# Designing a nanobody against an Fe-S hydro-lyase domain

The target is a bacterial Fe-S hydro-lyase tartrate dehydratase beta-type catalytic domain-containing protein, possibly just one domain of it.

Target sequence: MAKIVKIITPLTDEVVSNLKAGDMVSITGYIYTGRDAAHKRLFSLLQKGEKLPIEIRNQIIYYVGPAPAKPGYACGAAGPTTSYRMDPYAPALLDKGLKGMIGKGLRSKEVIESMKKNNAVYFHPLYIFSISLA

Starting nanobody (VHH): EVQLVESGGGQVETGGSLRLSCQASGSTSRIYQYAWFRQRPGKEREFVATISTKEDITTYGSSVKGRFTISRDNAKSTVYLQMNSLKPEDTAVYYCYANLGRDESWGQGTQVTVSS

A model of the two together, with the target as the first chain:
Amino acid sequence: MAKIVKIITPLTDEVVSNLKAGDMVSITGYIYTGRDAAHKRLFSLLQKGEKLPIEIRNQIIYYVGPAPAKPGYACGAAGPTTSYRMDPYAPALLDKGLKGMIGKGLRSKEVIESMKKNNAVYFHPLYIFSISLA
Amino acid sequence: EVQLVESGGGQVETGGSLRLSCQASGSTSRIYQYAWFRQRPGKEREFVATISTKEDITTYGSSVKGRFTISRDNAKSTVYLQMNSLKPEDTAVYYCYANLGRDESWGQGTQVTVSS
């Protein structure tokens, strides 16, 4: 029987430090959603030194929602994964306190290093048992 | 092992207030996070509020935000839920919860009944 680790947002360093690769999780609380267009907007605000419209500190972003057509990218087995599209923006959000991300596919070396630096976590949807939104 | 015991439940009229307490005992230094959940009749257990044990990071469910306040006293290993402006919809069994990371503890619950 697989063990399910309960996570209640906002995430803390203690919660993240107790997670192990391959854990199945049950998430309760608030989860933000957004894909590449939303991330680009947040990144632009950060680059200008402006206040974000949402509080991301200790929060989770689930990489879902409508996305514009990908210019210059092919879809298929050899193309970039869904999460890869957010890689240019993720380190900046992690540096501002984002603690979790949910998505499919591999993350760049830069994102992985940022996650270690910021004690953050990345979940694949297959390892999420349930989500209960507040 | 961590044991949780709730108190402070009871009956109150609409618009009234109640304060719930939850006393933790045992290996309480392992607790990273306290929370309150509730279960309304015929419904699934739902999140009410949470507080971390270190940084006072709090979050509230949308139906209680602005009316309920979670707080804690680490020296007494106690967590509180101040419930103001109570509505009949708040009638439920309220459960205290402690997050130990890879383990958890639940109280047995205390009944709150809000009459019209």

Residues are numbered sequentially along each chain, not by an antibody scheme. Every structure here is computed, and every statement about binding is a prediction from the modelled interface, not a measurement.

## The site

The site includes target strand residues Lys3, Val5, Lys6, Ile8 and Thr28, helix residues Glu14, Val15 and Asn18, and loop residues such as Pro10, Thr12, Lys20, Asp23 and Tyr30. The nanobody meets it with its three binding loops, CDR1 to CDR3, and part of its framework.

Each trial mutates the best design so far, the template, and is compared with it.

## Facing the target's strand and helix

Trial 1 is A35S, in CDR1, where Ala35 only grazes target Ile8. I read this as a predicted loss for binding. No reliable pose emerges, but a hydroxyl may be unwelcome beside so hydrophobic a residue. The template stays.

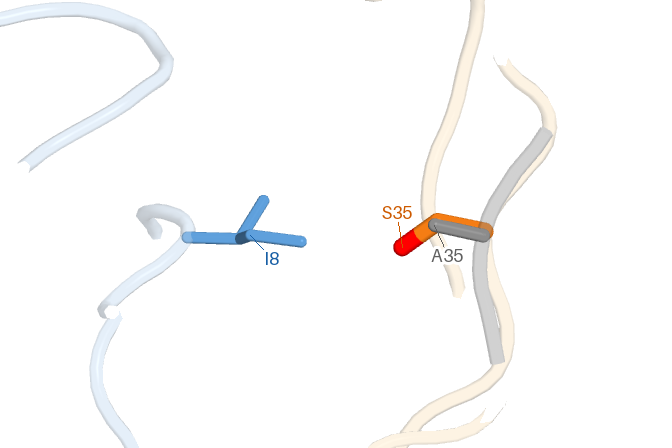
A35S near target Ile8, with the old side chain gray, the new one orange and target residues blue, as in all close-ups. Dashes in these pictures mark polar contacts in a single prediction; the text follows the consensus of the predictions, so the two can differ.

Trial 2, N99Q, lengthens a CDR3 side chain that just brushes target Lys6. The variant is predicted to lose affinity and is set aside. Its placement is uncertain, so the contacts offer no explanation.

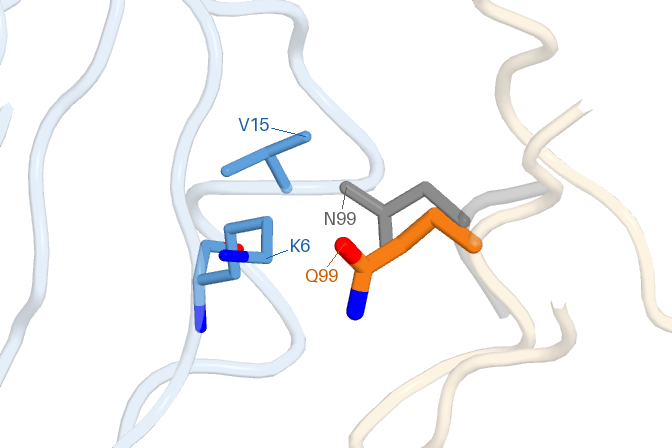
N99Q with target Lys6 and Val15.

Trial 3 combines Y32H and T59Y. In CDR1, Tyr32 rests against target Glu14 and Asn18; in CDR2, Thr59 meets target Pro10 and Tyr30. Predicted binding is diminished, and neither mutation is kept. The pose is unresolved, and we cannot assign the loss to either one.

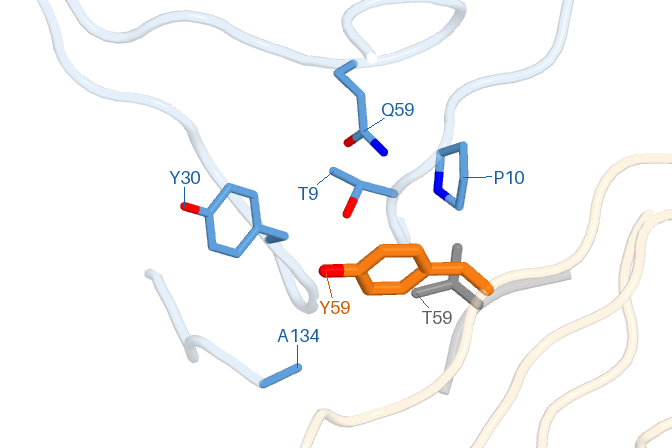
T59Y with target Thr9, Pro10, Tyr30, Gln59 and Ala134.

Trial 4 makes Y32L alone, again replacing the ring that lies on target Glu14 and Asn18. The computed effect is favorable. Leu32 keeps the contact with target Glu14 and trades Asn18 for Val15. A nonpolar side chain probably benefits from covering that valine. Y32L joins the template.

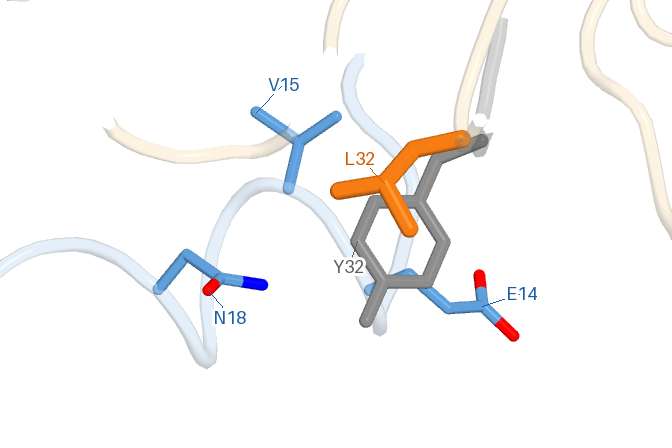
Y32L with target Glu14, Val15 and Asn18.

## CDR3 and its neighbors

Trial 5, G101I, adds a side chain where CDR3's Gly101 makes only slight contact with target Val5 and Asn18. We'd expect weaker binding than the template's, so the glycine stays.

Ile101 lies against target Val15 and Asn18. Binder Gln33 also reaches that valine, and binder Asn99 gains a hydrogen bond to the backbone of target Lys6. However, binder Phe47 leaves target Ile8, and binder Ser62 loses its hydrogen bond to the backbone of target Ala134. The local gains may come at the framework's expense.

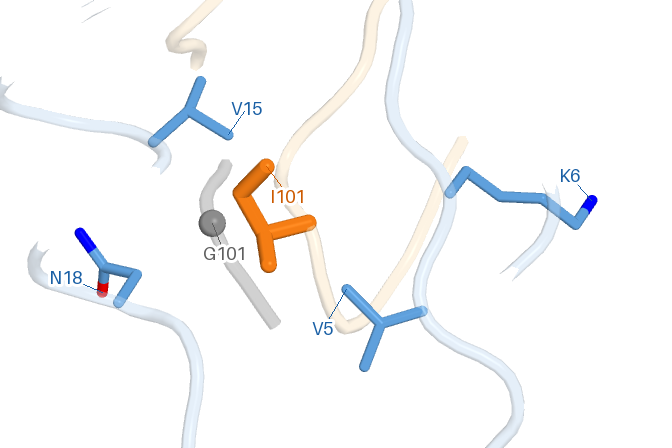
G101I with target Val5, Lys6, Val15 and Asn18.

Trial 6 is R102P. Binder Arg102 forms a salt bridge with target Asp23 and hydrogen-bonds to the backbone of target Asn18. It also lies against target Lys3 and Lys20, despite the like charge of Lys20, and its own backbone hydrogen-bonds to Lys3.

Swapping in proline is predicted to leave a far weaker binder, and it is not kept. There is no dependable pose, but proline has neither arginine's reach nor its charge, which likely matters.

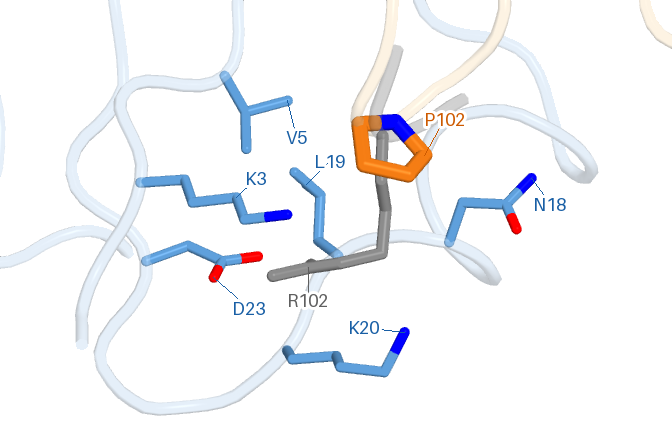
R102P with target Lys3, Val5, Asn18, Leu19, Lys20 and Asp23.

Trial 7, Y97I, replaces a CDR3 ring that lies across target Lys6 and Ile8. I take this as a large predicted loss, and Tyr97 remains. The variant cannot be placed with confidence. Perhaps a short, branched side chain cannot cover the strand as a broad ring does.

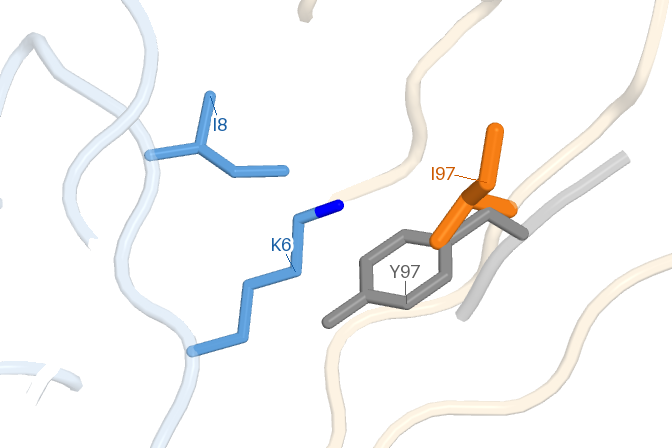
Y97I with target Lys6 and Ile8.

Trial 8 pairs L32Y with R102Y, changing the leucine on target Glu14 and Val15 and the arginine paired with target Asp23. The variant loses a great deal of predicted affinity and is dropped. Its pose is uncertain. It undoes trial 4 and removes the charge at 102, but this trial cannot separate the two costs.

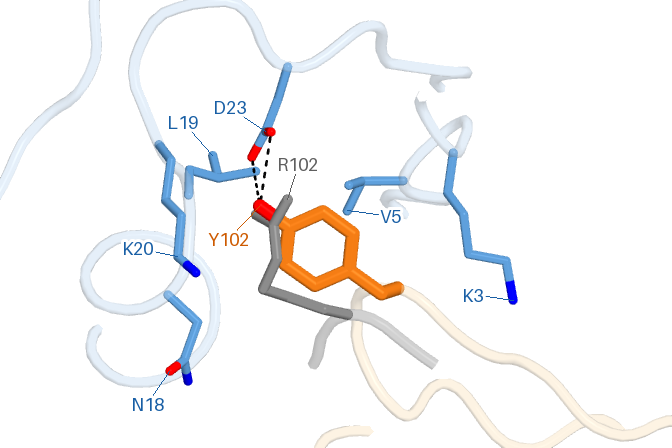
R102Y with target Lys3, Val5, Asn18, Leu19, Lys20 and Asp23.

Trial 9, G101L, returns to the glycine that skims target Val5 and Asn18. Modelled binding is diminished, and the template stands.

Leu101 presses on both residues and makes a backbone-to-backbone hydrogen bond with target Lys6. Binder Glu55, Asn99 and Arg102 also gain contacts. Yet binder Phe47 comes off target Ile8 and Thr28, and binder Lys54 loses its salt bridge to target Glu14. As with isoleucine, bulk here seems to exchange old contacts for new ones without a net benefit.

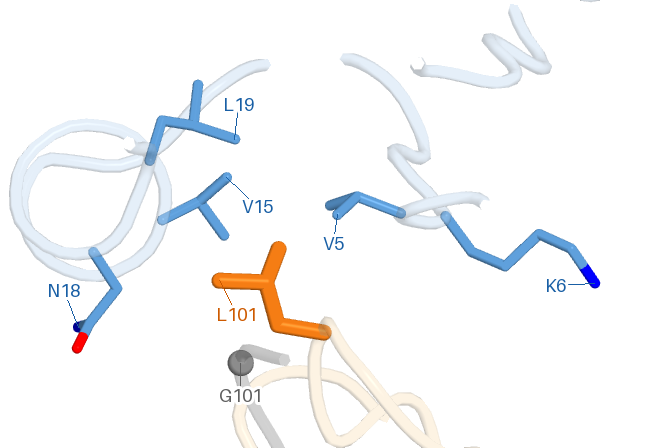
G101L with target Val5, Lys6, Val15, Asn18 and Leu19.

## The CDR2 and CDR3 sides of the site

Trial 10 is S52H, in CDR2, where Ser52 hardly reaches target Thr12. The predicted effect on binding is favorable. His52 sits against that threonine and hydrogen-bonds to the backbone of target Pro10. A larger polar ring appears to bridge a gap that serine leaves, enough to outweigh the loss of the salt bridge between binder Lys54 and target Glu14. S52H is carried forward.

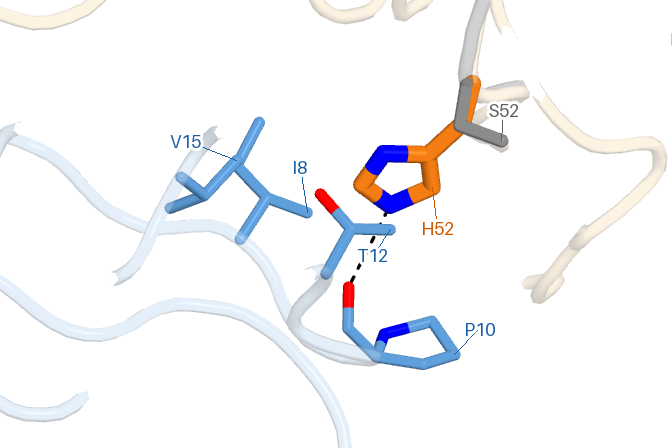
S52H with target Ile8, Pro10, Thr12 and Val15.

Trial 11 tests R102P on the new template, whose arginine has the same contacts with target Lys3, Asn18, Lys20 and Asp23. We'd expect far weaker binding, so the template is unchanged. Pro102 retains only the backbone hydrogen bond to target Lys3, which suggests that the arginine side chain supplies much of this position's value.

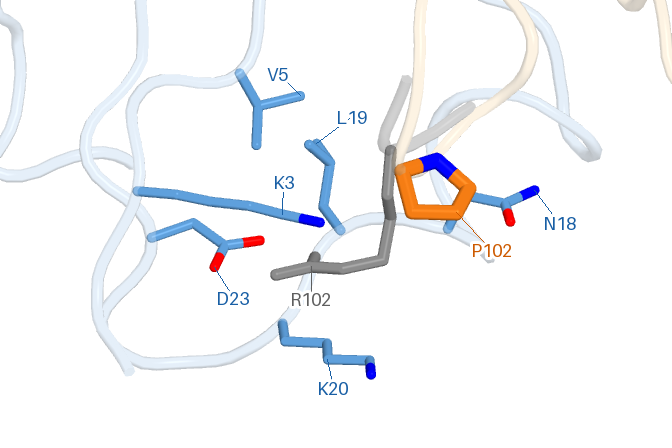
R102P with target Lys3, Val5, Asn18, Leu19, Lys20 and Asp23.

Trial 12 makes two CDR2 mutations, E55G and T58W. Glu55 is in marginal contact with target Thr12, and Thr58 with target Pro10. Swapping in the pair should give a stronger binder, by prediction, and both enter the template.

Gly55 has no lasting contact with the target, and Trp58 still only brushes target Pro10. The salt bridge from binder Lys54 to target Glu14 returns, however. A change in loop shape or the removal of a nearby negative charge could account for this, but neither mutation can be credited alone.

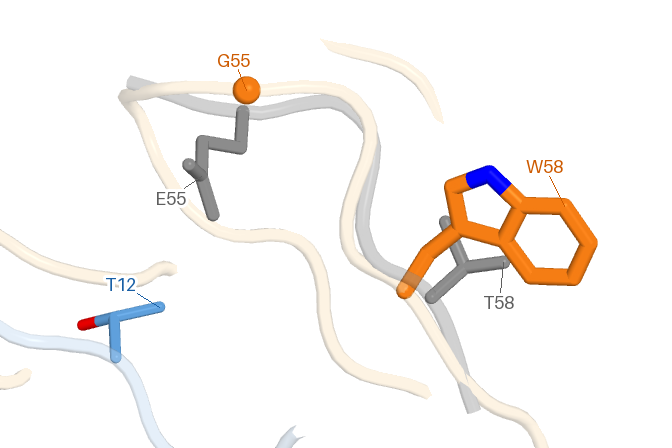
T58W and E55G with target Thr12.

Trial 13 revisits G101I, with the glycine still only just touching target Val5 and Asn18. This time I see essentially no change in predicted binding, and Gly101 stays. Ile101 again meets target Val15 and Asn18, and binder Asn99 bonds to the backbone of target Lys6. Binder Arg102, though, no longer rests against target Lys3 or Asn18, so gains and losses plausibly cancel.

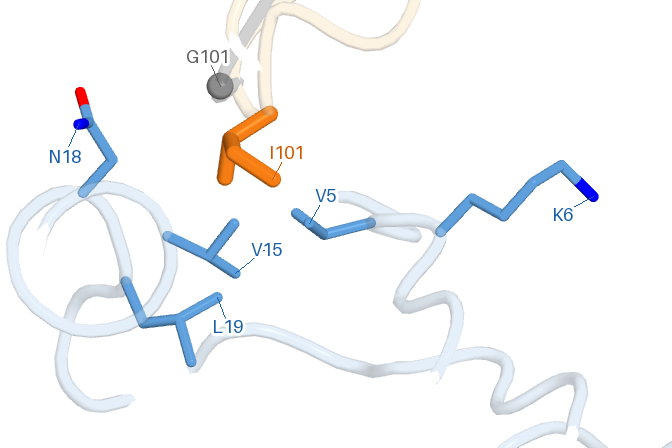
G101I with target Val5, Lys6, Val15, Asn18 and Leu19.

Trial 14 applies R102P to this template, where the arginine lies against target Lys3, Asn18 and Lys20 and pairs with Asp23. The variant loses predicted affinity, though less severely than before, and is set aside. Pro102 keeps the backbone hydrogen bond to target Lys3 and touches Asn18. The missing salt bridge and side-chain hydrogen bond again offer a likely explanation.

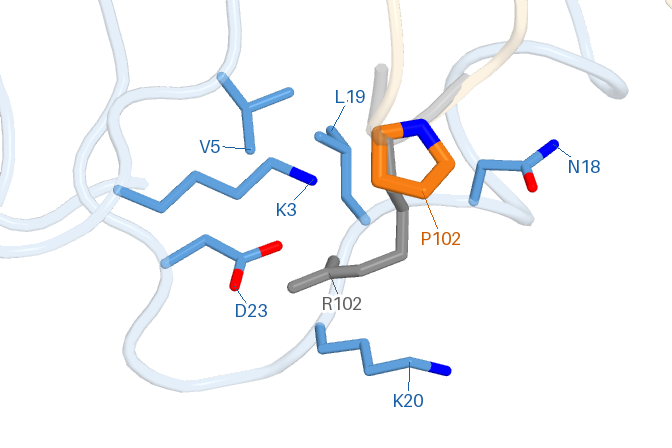
R102P with target Lys3, Val5, Asn18, Leu19, Lys20 and Asp23.

## Across the three loops

Trial 15, L32F, puts a ring in place of the CDR1 leucine on target Glu14 and Val15. Predicted binding is preserved, and the template keeps its leucine. Phe32 covers the same two residues, while binder Lys54 loses its packing against target Glu14. Since phenylalanine matches leucine, nonpolar contact with target Val15 may matter more than the exact shape.

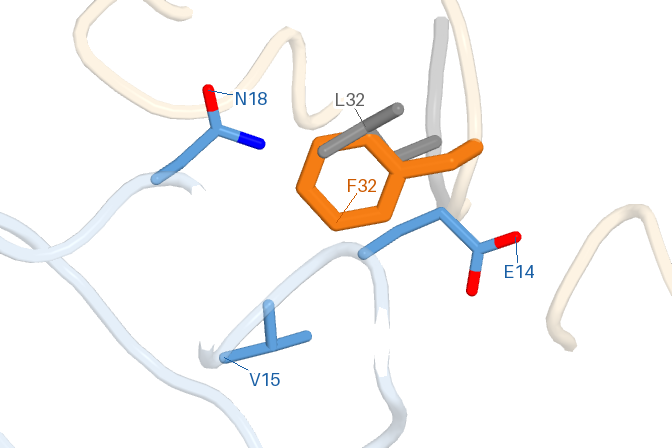
L32F with target Glu14, Val15 and Asn18.

Trial 16 makes R102Y alone, replacing the arginine that bonds to target Asp23 and the Asn18 backbone. The computed effect is unfavorable, and Arg102 remains.

Tyr102 keeps the backbone hydrogen bond to target Lys3, contacts target Lys3, Val5, Lys20 and Asp23, and even hydrogen-bonds to Asp23. It lacks both the salt bridge and the bond to target Asn18. Broad contact and a neutral hydrogen bond apparently cannot replace them.

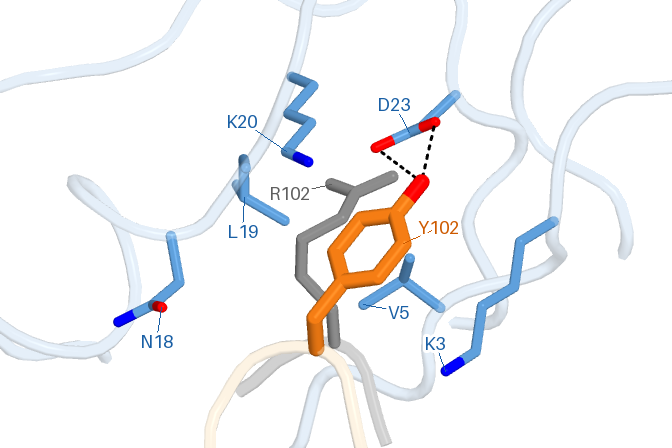
R102Y with target Lys3, Val5, Asn18, Leu19, Lys20 and Asp23.

Trial 17 combines Q33V and T50F. CDR1's Gln33 hydrogen-bonds to the backbone of target Ile8, and CDR2's Thr50 sits against the same residue. We'd expect binding far weaker than the template's, and the pair is dropped. No trustworthy pose is found. Valine's side chain cannot make that hydrogen bond, and phenylalanine may crowd target Ile8, so either or both could be responsible.

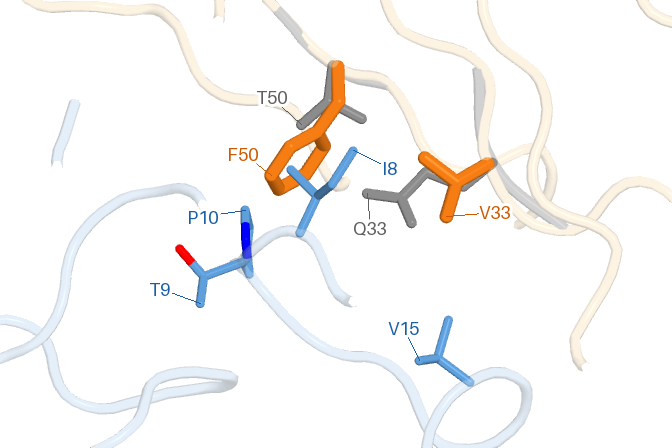
T50F and Q33V, laid onto the template's pose, with target Ile8, Thr9, Pro10 and Val15.

## What the target wants

The best design is the template from trial 12, carrying Y32L, S52H, E55G and T58W. It is predicted to bind far better than the starting nanobody, and its interface is modelled with confidence.

Final sequence: EVQLVESGGGQVETGGSLRLSCQASGSTSRILQYAWFRQRPGKEREFVATIHTKGDIWTYGSSVKGRFTISRDNAKSTVYLQMNSLKPEDTAVYYCYANLGRDESWGQGTQVTVSS

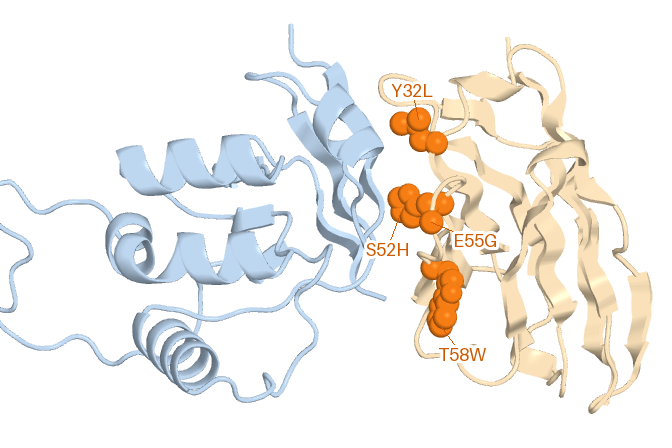
The whole final complex, with the target pale blue, the binder pale orange and side chains that differ from the start as orange spheres.

The predictions favor a well-covered target Ile8. Binder Phe37, Phe47, Thr50 and Tyr97 surround it, and Gln33 bonds to its backbone. Nearby, binder Ile57 and Thr59 rest on target Pro10, and the Tyr60 backbone bonds to target Tyr30. Of these positions, only 97 is tested alone, and it prefers tyrosine to isoleucine.

Against the target helix, the models favor a nonpolar side chain at binder position 32, either leucine or phenylalanine, reaching target Val15. At the target's Pro10 and Thr12, they favor histidine at position 52 for both packing and a hydrogen bond. Binder Gly55 and Trp58 are supported only as a pair, with Lys54 salt-bridged to target Glu14. At position 102, they favor arginine, whose long, positive side chain reaches target Asp23 and the Asn18 backbone.

The predictions argue against proline or tyrosine at 102, serine at 35, glutamine at 99, and the pairs Y32H with T59Y and Q33V with T50F. Bulky aliphatic residues at 101 are neutral at best, probably because their new contacts displace others.